# Mutating a nanobody against a WxL domain-containing protein

The target is a WxL domain-containing protein from the Terrabacteria group, possibly a single domain of it, and the binder is a 121-residue nanobody.

Target sequence: MALYWASNAAMATTAAPSPVTTGTAAKTLLQIATPSTRSIKVVEWGISFDGSTAAEPIRCELIQTDVAATVTAHVAAGVQPYDDPGAPASLMTLGTSATGYTSSSEGTITATRTGDLQLISPTTLYVKQWPLGREFRVPVSKFLRVRVTAAAAVNAYTYVVWEE

Starting nanobody: QVQLVESGGGLVQAGGSLRLSCAASGFIDDKDVMHWYRQAPGKEREWVAAILLSGNNIHYADSVKGRFTISRDNAKNTVYLQMNSLKPEDTAVYYCNVWKVGLDEPYERYWGQGTQVTVSS

The predicted pose of the binder on its target:
């Protein structure tokens, strides 16, 4: 009954989060792993880039996959309550093959389910909020990913807000 | 595999219009992205327009915004580029290209052979 969120950066208390390069190949910027005991509803996601000139738009995907990307693991501080600061810790699984950011490997995916697919200019931002009762749901034991494919590398911030 | 065939190029006077077509054969679905690129003699290939094949996510380069319109025929694997208010600077070979969405490597691209557009002053 609480909302949680994570971004594609560590939640350091003493520094601002740094954006992450898209590279020029398909790259998972943020991954949320549902445990066997909890499905989620995605309430909102967003992405923005630091590009300064018009160029080919970036393919941006919110997807559910059957296997994990290899990521930099979030720690508990990186997955925070969103609406209720007193909420219990998120149940999402943390780890390098689970909830984390900035993939080093995409894994061998055999099934995907698309929650959103957009072309986003590298000079702008995109945010999607689902209406109440129409949220994109992620079942137990799956991987929700924000994945991008850019023709030229830029830096990105992304985040997901979900209900547990 | 995907094969792309452009058509509709030609010679036109400045201020005129042309409509380019890009017909795709092979496996294409709603998650794929079609692009138009162009290349003028002695210049690098430049991006012109993009459409997500589900139909509603459309982008243009600043140099053509307001003059060019990309669209898709709902019943066909065909994408169009309507080019209005043409300028001599629009003279180029126009290529279409598709980014395939796949389970593993979604950035694979296929290119057409190109169609010549010449805009005389």
């Amino acid at each position: 009954m609480a909302l949680y969120w994570a971004s594609n950066a560590a939640m350091a208390t003493t520094a601002a989060p740094s954006p992450v390069t898209t590279g020029t190949a398909a790259k998972t910027l943020l991954q949320i792993a549902t445990p066997s005991t909890r499905s989620i509803k995605v309430v909102e996601w967003g992405i923005s880039f630091d590009g300064s000139t018009a160029a080919e738009p970036i393919r941006c995907e919110l997807i559910q996959t059957d296997v994990a990307a290899t990521v930099t693991a979030h720690v508990a501080a990186g997955v925070q309550p969103y609406d209720d600061p007193g909420a219990p810790a998120s149940l999402m699984t943390l780890g390098t093959s689970a909830t984390g950011y900035t993939s080093s490997s995409e894994g061998t995916i055999t099934a995907t389910r698309t929650g959103d697919l957009q072309l986003i200019s590298p000079t702008t931002l995109y945010v999607k909020q689902w209406p109440l009762g129409r949220e994109f749901r992620v079942p137990v034991s799956k991987f929700l990913r924000v994945r991008v494919t850019a023709a030229a590398a830029v830096n990105a911030y992304t985040y997901v807000v979900w209900e547990e | 595999q995907v094969q792309l065939v452009e058509s509709g190029g030609g010679l036109v006077q400045a201020g005129g219009s042309l409509r380019l077509s890009c017909a795709a054969s092979g496996f294409i679905d709603d998650k794929d992205v079609m692009h138009w690129y162009r290349q003028a003699p002695g210049k690098e290939r430049e991006w012109v327009a993009a459409i997500l094949l589900s139909g509603n996510n459309i982008h243009y380069a600043d140099s053509v915004k307001g003059r060019f319109t990309i669209s898709r025929d709902n019943a066909k694997n065909t994408v169009y580029l309507q080019m209005n208010s043409l300028k001599p600077e629009d003279t180029a070979v126009y290529y279409c290209n598709v980014w395939k969405v796949g389970l593993d490597e979604p950035y694979e691209r296929y290119w057409g052979q190109g169609t010549q557009v010449t805009v005389s002053s």

The site combines target strand residues, including R59, L117, L119 and T149, with loop residues such as A26, E56 and P57. At the start, the nanobody's CDR2 lies against target L117 to I120, its framework meets target A55 to P57, and CDR3 reaches target A26, R59, T112 and T149. Numbering runs sequentially along each chain and follows no antibody scheme.

All structures and binding effects described here come from prediction, not experiment. Each step mutates the parent sequence, the best design so far, and only an improvement is carried forward.

## Step 1: G102R and L103I

Together, these CDR3 mutations are predicted to impair binding. In the parent, G102 has no stable contact and L103 rests on target T112. The variant cannot be placed reliably on the target. Losing a flexible glycine or reshaping its neighbour may disturb the loop.

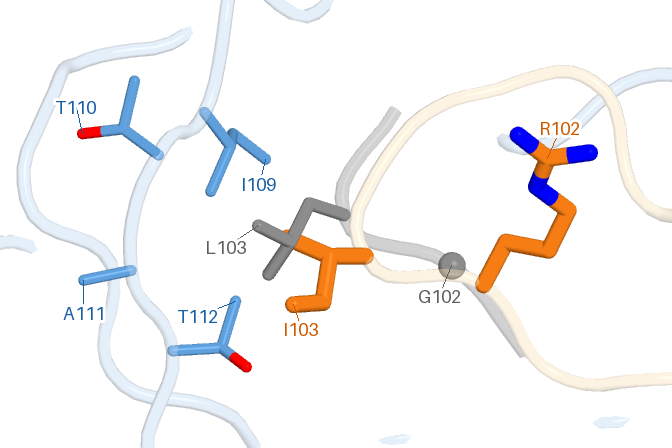
G102R and L103I near target I109 to T112, with old side chains in gray, new ones in orange and target residues in blue. Dashes in these pictures mark polar contacts in a single prediction; some don't hold up in repeat predictions, and the text doesn't count them.

## Step 2: Y107R

Y107R, in CDR3, is expected to give a stronger binder and enters the parent sequence. The tyrosine lies against target A26 and T149, whereas the arginine finds no lasting partner. Binder N57 also loses its hydrogen bond to the target L119 backbone, and binder H59 leaves target I120. These contacts do not explain the gain.

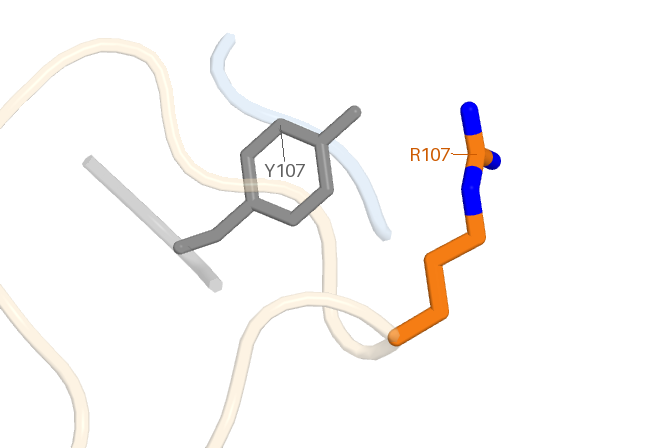
Y107R, with the old binder laid onto the new pose and no target residue close enough to draw.

## Step 3: K31Q and D104K

With K31Q in CDR1 and D104K in CDR3, predicted binding is much weaker. Binder K31 contacts target L117 in the parent, while D104 has no regular partner. The variant's position is uncertain, so the loss cannot be traced to either the removed charge or the reversed one.

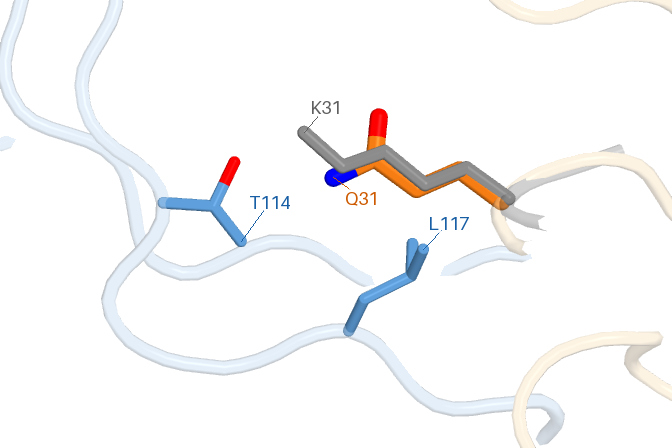
K31Q beside target T114 and L117.

## Step 4: G102R and L103K

The modelled interface deteriorates sharply with G102R and L103K, leaving no dependable binding mode. In the parent, G102 grazes target R147 and L103 grazes target I109. Added positive charge near R147 could be unfavorable, though a change in loop shape is also plausible.

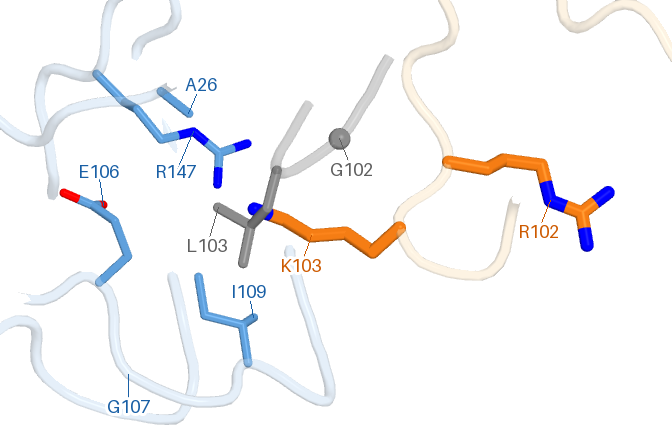
G102R and L103K laid onto the parent's pose, near target I109 and R147.

## Step 5: G102S and L103G

G102S with L103G is also expected to be a much weaker binder, with no well-defined pose. These small, neutral residues replace the same light contacts, so charge cannot explain every loss here. All three variants at this pair remove G102, suggesting that the loop needs glycine's backbone freedom, but each also changes L103.

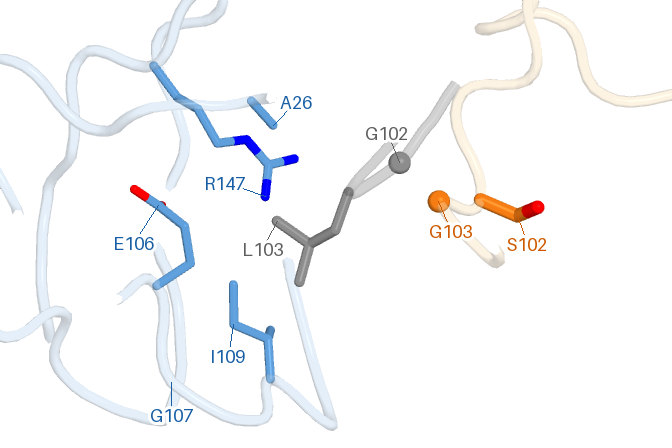
G102S and L103G near target I109 and R147.

## Step 6: N57D

N57D alone is predicted to impair binding severely. In CDR2, N57 hydrogen-bonds to target Q118 and lies against target L119; with aspartate, no convincing complex emerges. Aspartate has nearly the same shape but is charged and cannot donate a side-chain hydrogen bond, so this spot probably needs the neutral amide.

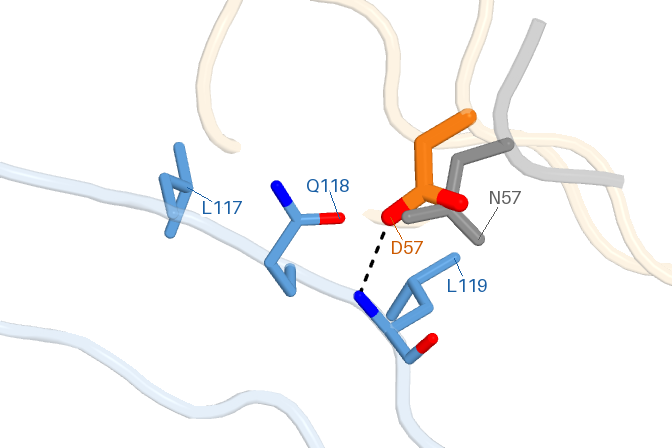
N57D beside target L117, Q118 and L119.

## Step 7: K31T and V101F

The modelled interface improves with K31T and V101F, and both join the parent sequence. T31 keeps the contact with target L117 and adds a hydrogen bond from its backbone to target R59. In CDR3, V101 only brushes target R59 and E61, whereas F101 packs against target R59 and T149. An aromatic ring suits the flat face of an arginine, although neither mutation is tested alone.

Elsewhere, binder N57 and H59 recover the contacts lost in step 2, and binder W99 no longer rests on target R59.

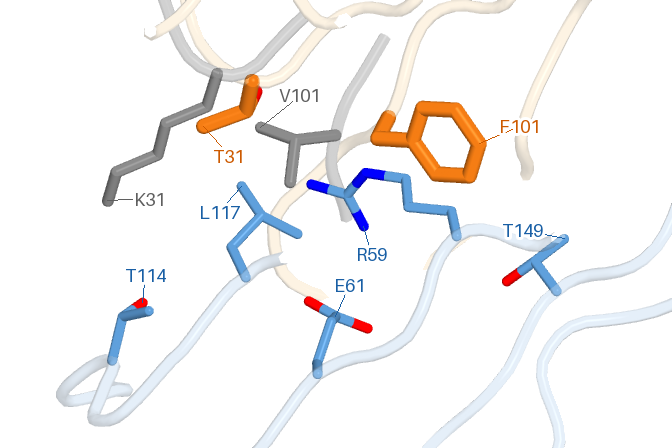
K31T and V101F among target R59, E61, L117 and T149.

## Step 8: A50V and D104R

Predicted binding is much weaker with A50V and D104R, and the pose is unresolved. In the parent, A50 of CDR2 sits on target P57, and D104 now touches target T108 and I109. Valine may crowd the proline, or the long, positive arginine may not fit this loop.

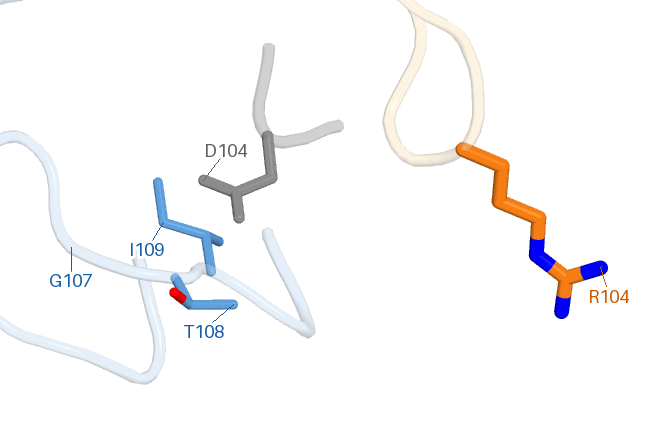
D104R laid onto the parent's pose, beside target G107, T108 and I109.

## Step 9: H59T and D104E

H59T with D104E is predicted to impair binding greatly. Binder H59, in CDR2, spans target P57, L119 and I120 and hydrogen-bonds to the L119 backbone. Threonine is probably too short to do the same, but the variant has no trustworthy pose, and lengthening D104 beside target T108 and I109 may contribute.

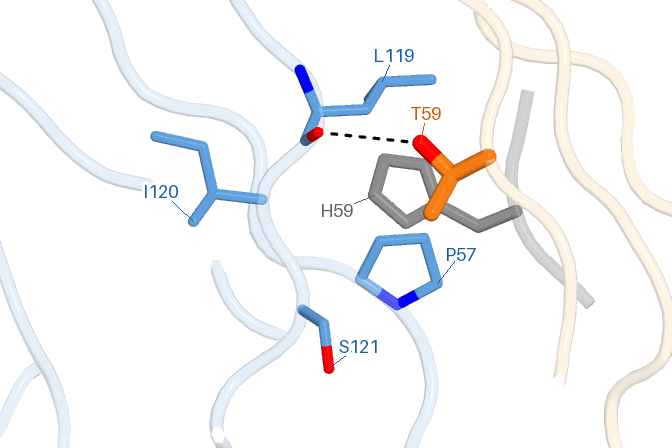
H59T beside target P57, L119, I120 and S121.

## Step 10: L103N and R107Y

L103N with R107Y is expected to be a stronger binder and becomes the parent sequence. N103 trades leucine's packing on target I109, T110 and T112 for a hydrogen bond to T112. Binder R107, by now close to the like-charged target R147, gives way to a tyrosine that contacts target T149.

Relief of repulsion may help. However, arginine outperforms tyrosine in step 2, so the gain may depend on N103 or the other intervening mutations.

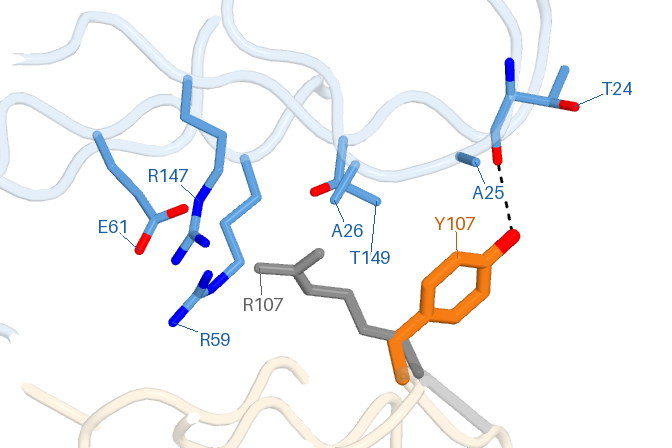
R107Y near target A26, R147 and T149.

## Step 11: I51Y and W99S

The modelled interface deteriorates greatly with I51Y and W99S, and the binder has no clear placement. In the parent, I51 of CDR2 only skims target L119, while W99 of CDR3 covers target T149, A150 and A151. Serine cannot replace that broad surface, a likely cost, though the bulky tyrosine could also distort CDR2.

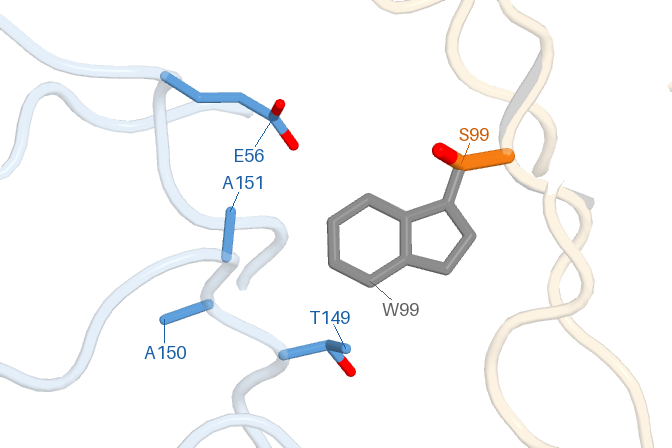
W99S laid onto the parent's pose, near target E56 and T149 to A151.

## Step 12: V33Q and N103T

V33Q with N103T is expected to be a far weaker binder, again without a reliable pose. Binder V33 makes a nonpolar contact with target L119, and N103 hydrogen-bonds to target T112. Polar glutamine may suit the leucine poorly, and the shorter threonine may miss the bond.

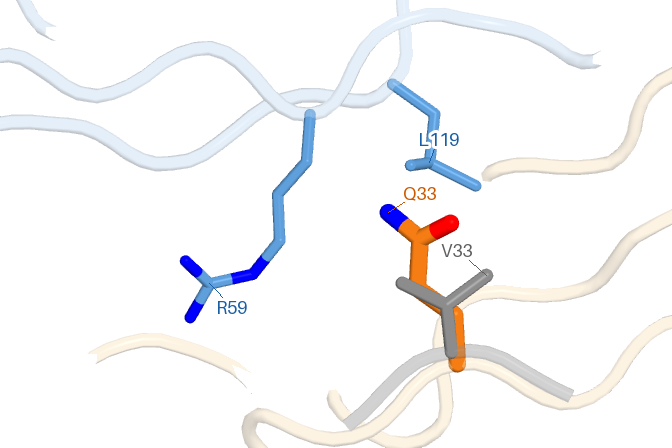
V33Q laid onto the parent's pose, beside target R59 and L119.

## Step 13: P106E and Y107V

Predicted binding is much stronger with P106E and Y107V, and both CDR3 mutations are kept. Position 106 has no persistent contact before or after. V107 packs against target A25 and A26 as well as the T149 that tyrosine touches. Binder N103 now packs against target I109 and forms a backbone-to-backbone hydrogen bond with it.

At target E56, binder Y37 gains packing, while H35 loses its contacts and R109 its salt bridge. Compact valine and the removal of a rigid proline may let CDR3 settle closer, but their contributions are not separated.

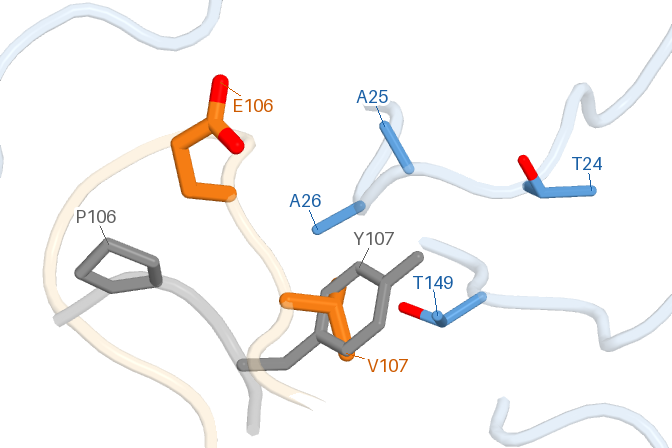
P106E and Y107V, with target T24, A25, A26 and T149.

## Step 14: L52F

On its own, L52F is predicted to impair binding severely. Binder L52, in CDR2, nestles against target L117 and L119, and the variant yields no credible complex. Phenylalanine is also hydrophobic, so shape is the likelier problem.

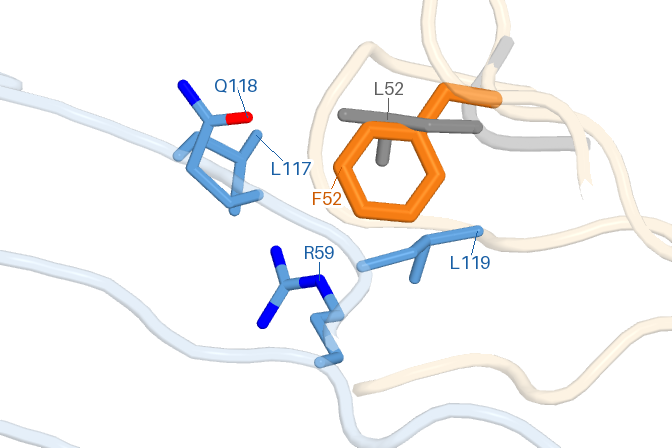
L52F laid onto the parent's pose, among target R59, L117, Q118 and L119.

## Step 15: L52V and D104E

With L52V and D104E, predicted binding is far weaker and the pose is uncertain. Valine may fall short of the two target leucines, which would fit a need for leucine's shape. D104 only lightly touches target A26, E106, G107 and R147 in the parent, but its replacement could still matter.

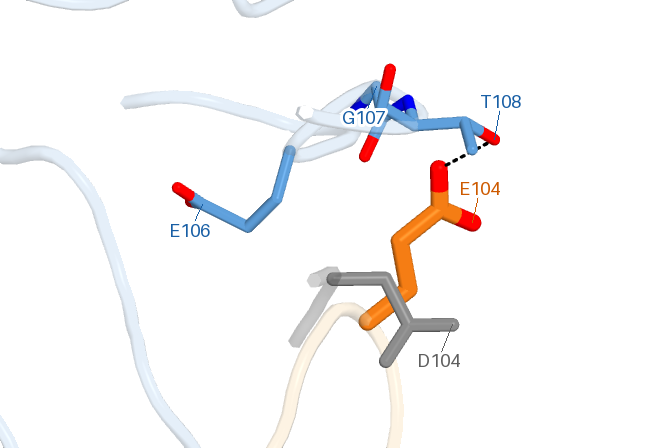
D104E near target E106, G107 and T108.

## The final design

The best design comes from step 13 and carries K31T, V101F, L103N, P106E and Y107V. Its interface is modelled with confidence, and it is expected to be a much stronger binder than the starting nanobody.

Final sequence: QVQLVESGGGLVQAGGSLRLSCAASGFIDDTDVMHWYRQAPGKEREWVAAILLSGNNIHYADSVKGRFTISRDNAKNTVYLQMNSLKPEDTAVYYCNVWKFGNDEEVERYWGQGTQVTVSS

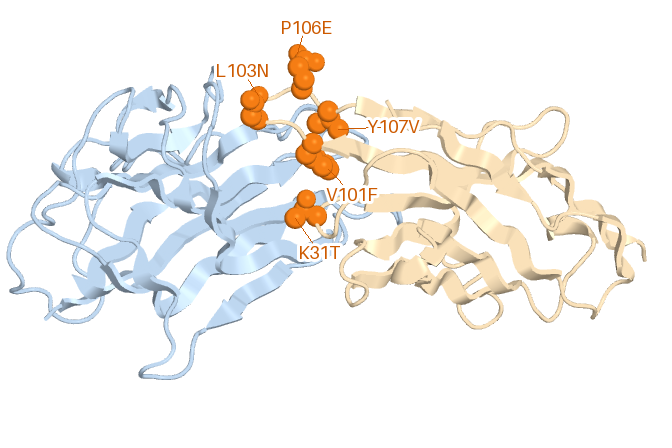
The final complex, with the target in pale blue, the binder in pale orange and side chains that differ from the start as orange spheres.

## What this target wants from a binder

The predictions favor close-fitting aliphatic residues, binder V33 and L52, against the target's L117 and L119 patch. Beside them, the neutral amide of N57 and the ring of H59 hydrogen-bond to the target L119 backbone. Binder W47 and the small A50 cover target P57, and Y37 hydrogen-bonds to target E56.

In CDR3, they favor aromatic W99 and F101 over target T149 to A151 and R59, with compact V107 against target A25 and A26. Hydrogen bonds involving backbone atoms complete the modelled interface, linking binder T31 to target R59, N103 to target I109, E105 to target A26 and E106, and R109 to target T24 and A150.

The clearest mutations to avoid are N57D and L52F, each damaging alone in the predictions. Replacing G102 or D104 always accompanies weaker predicted binding, as do the changes tried at V33, A50, I51, H59 and W99, but that evidence comes only from paired mutations.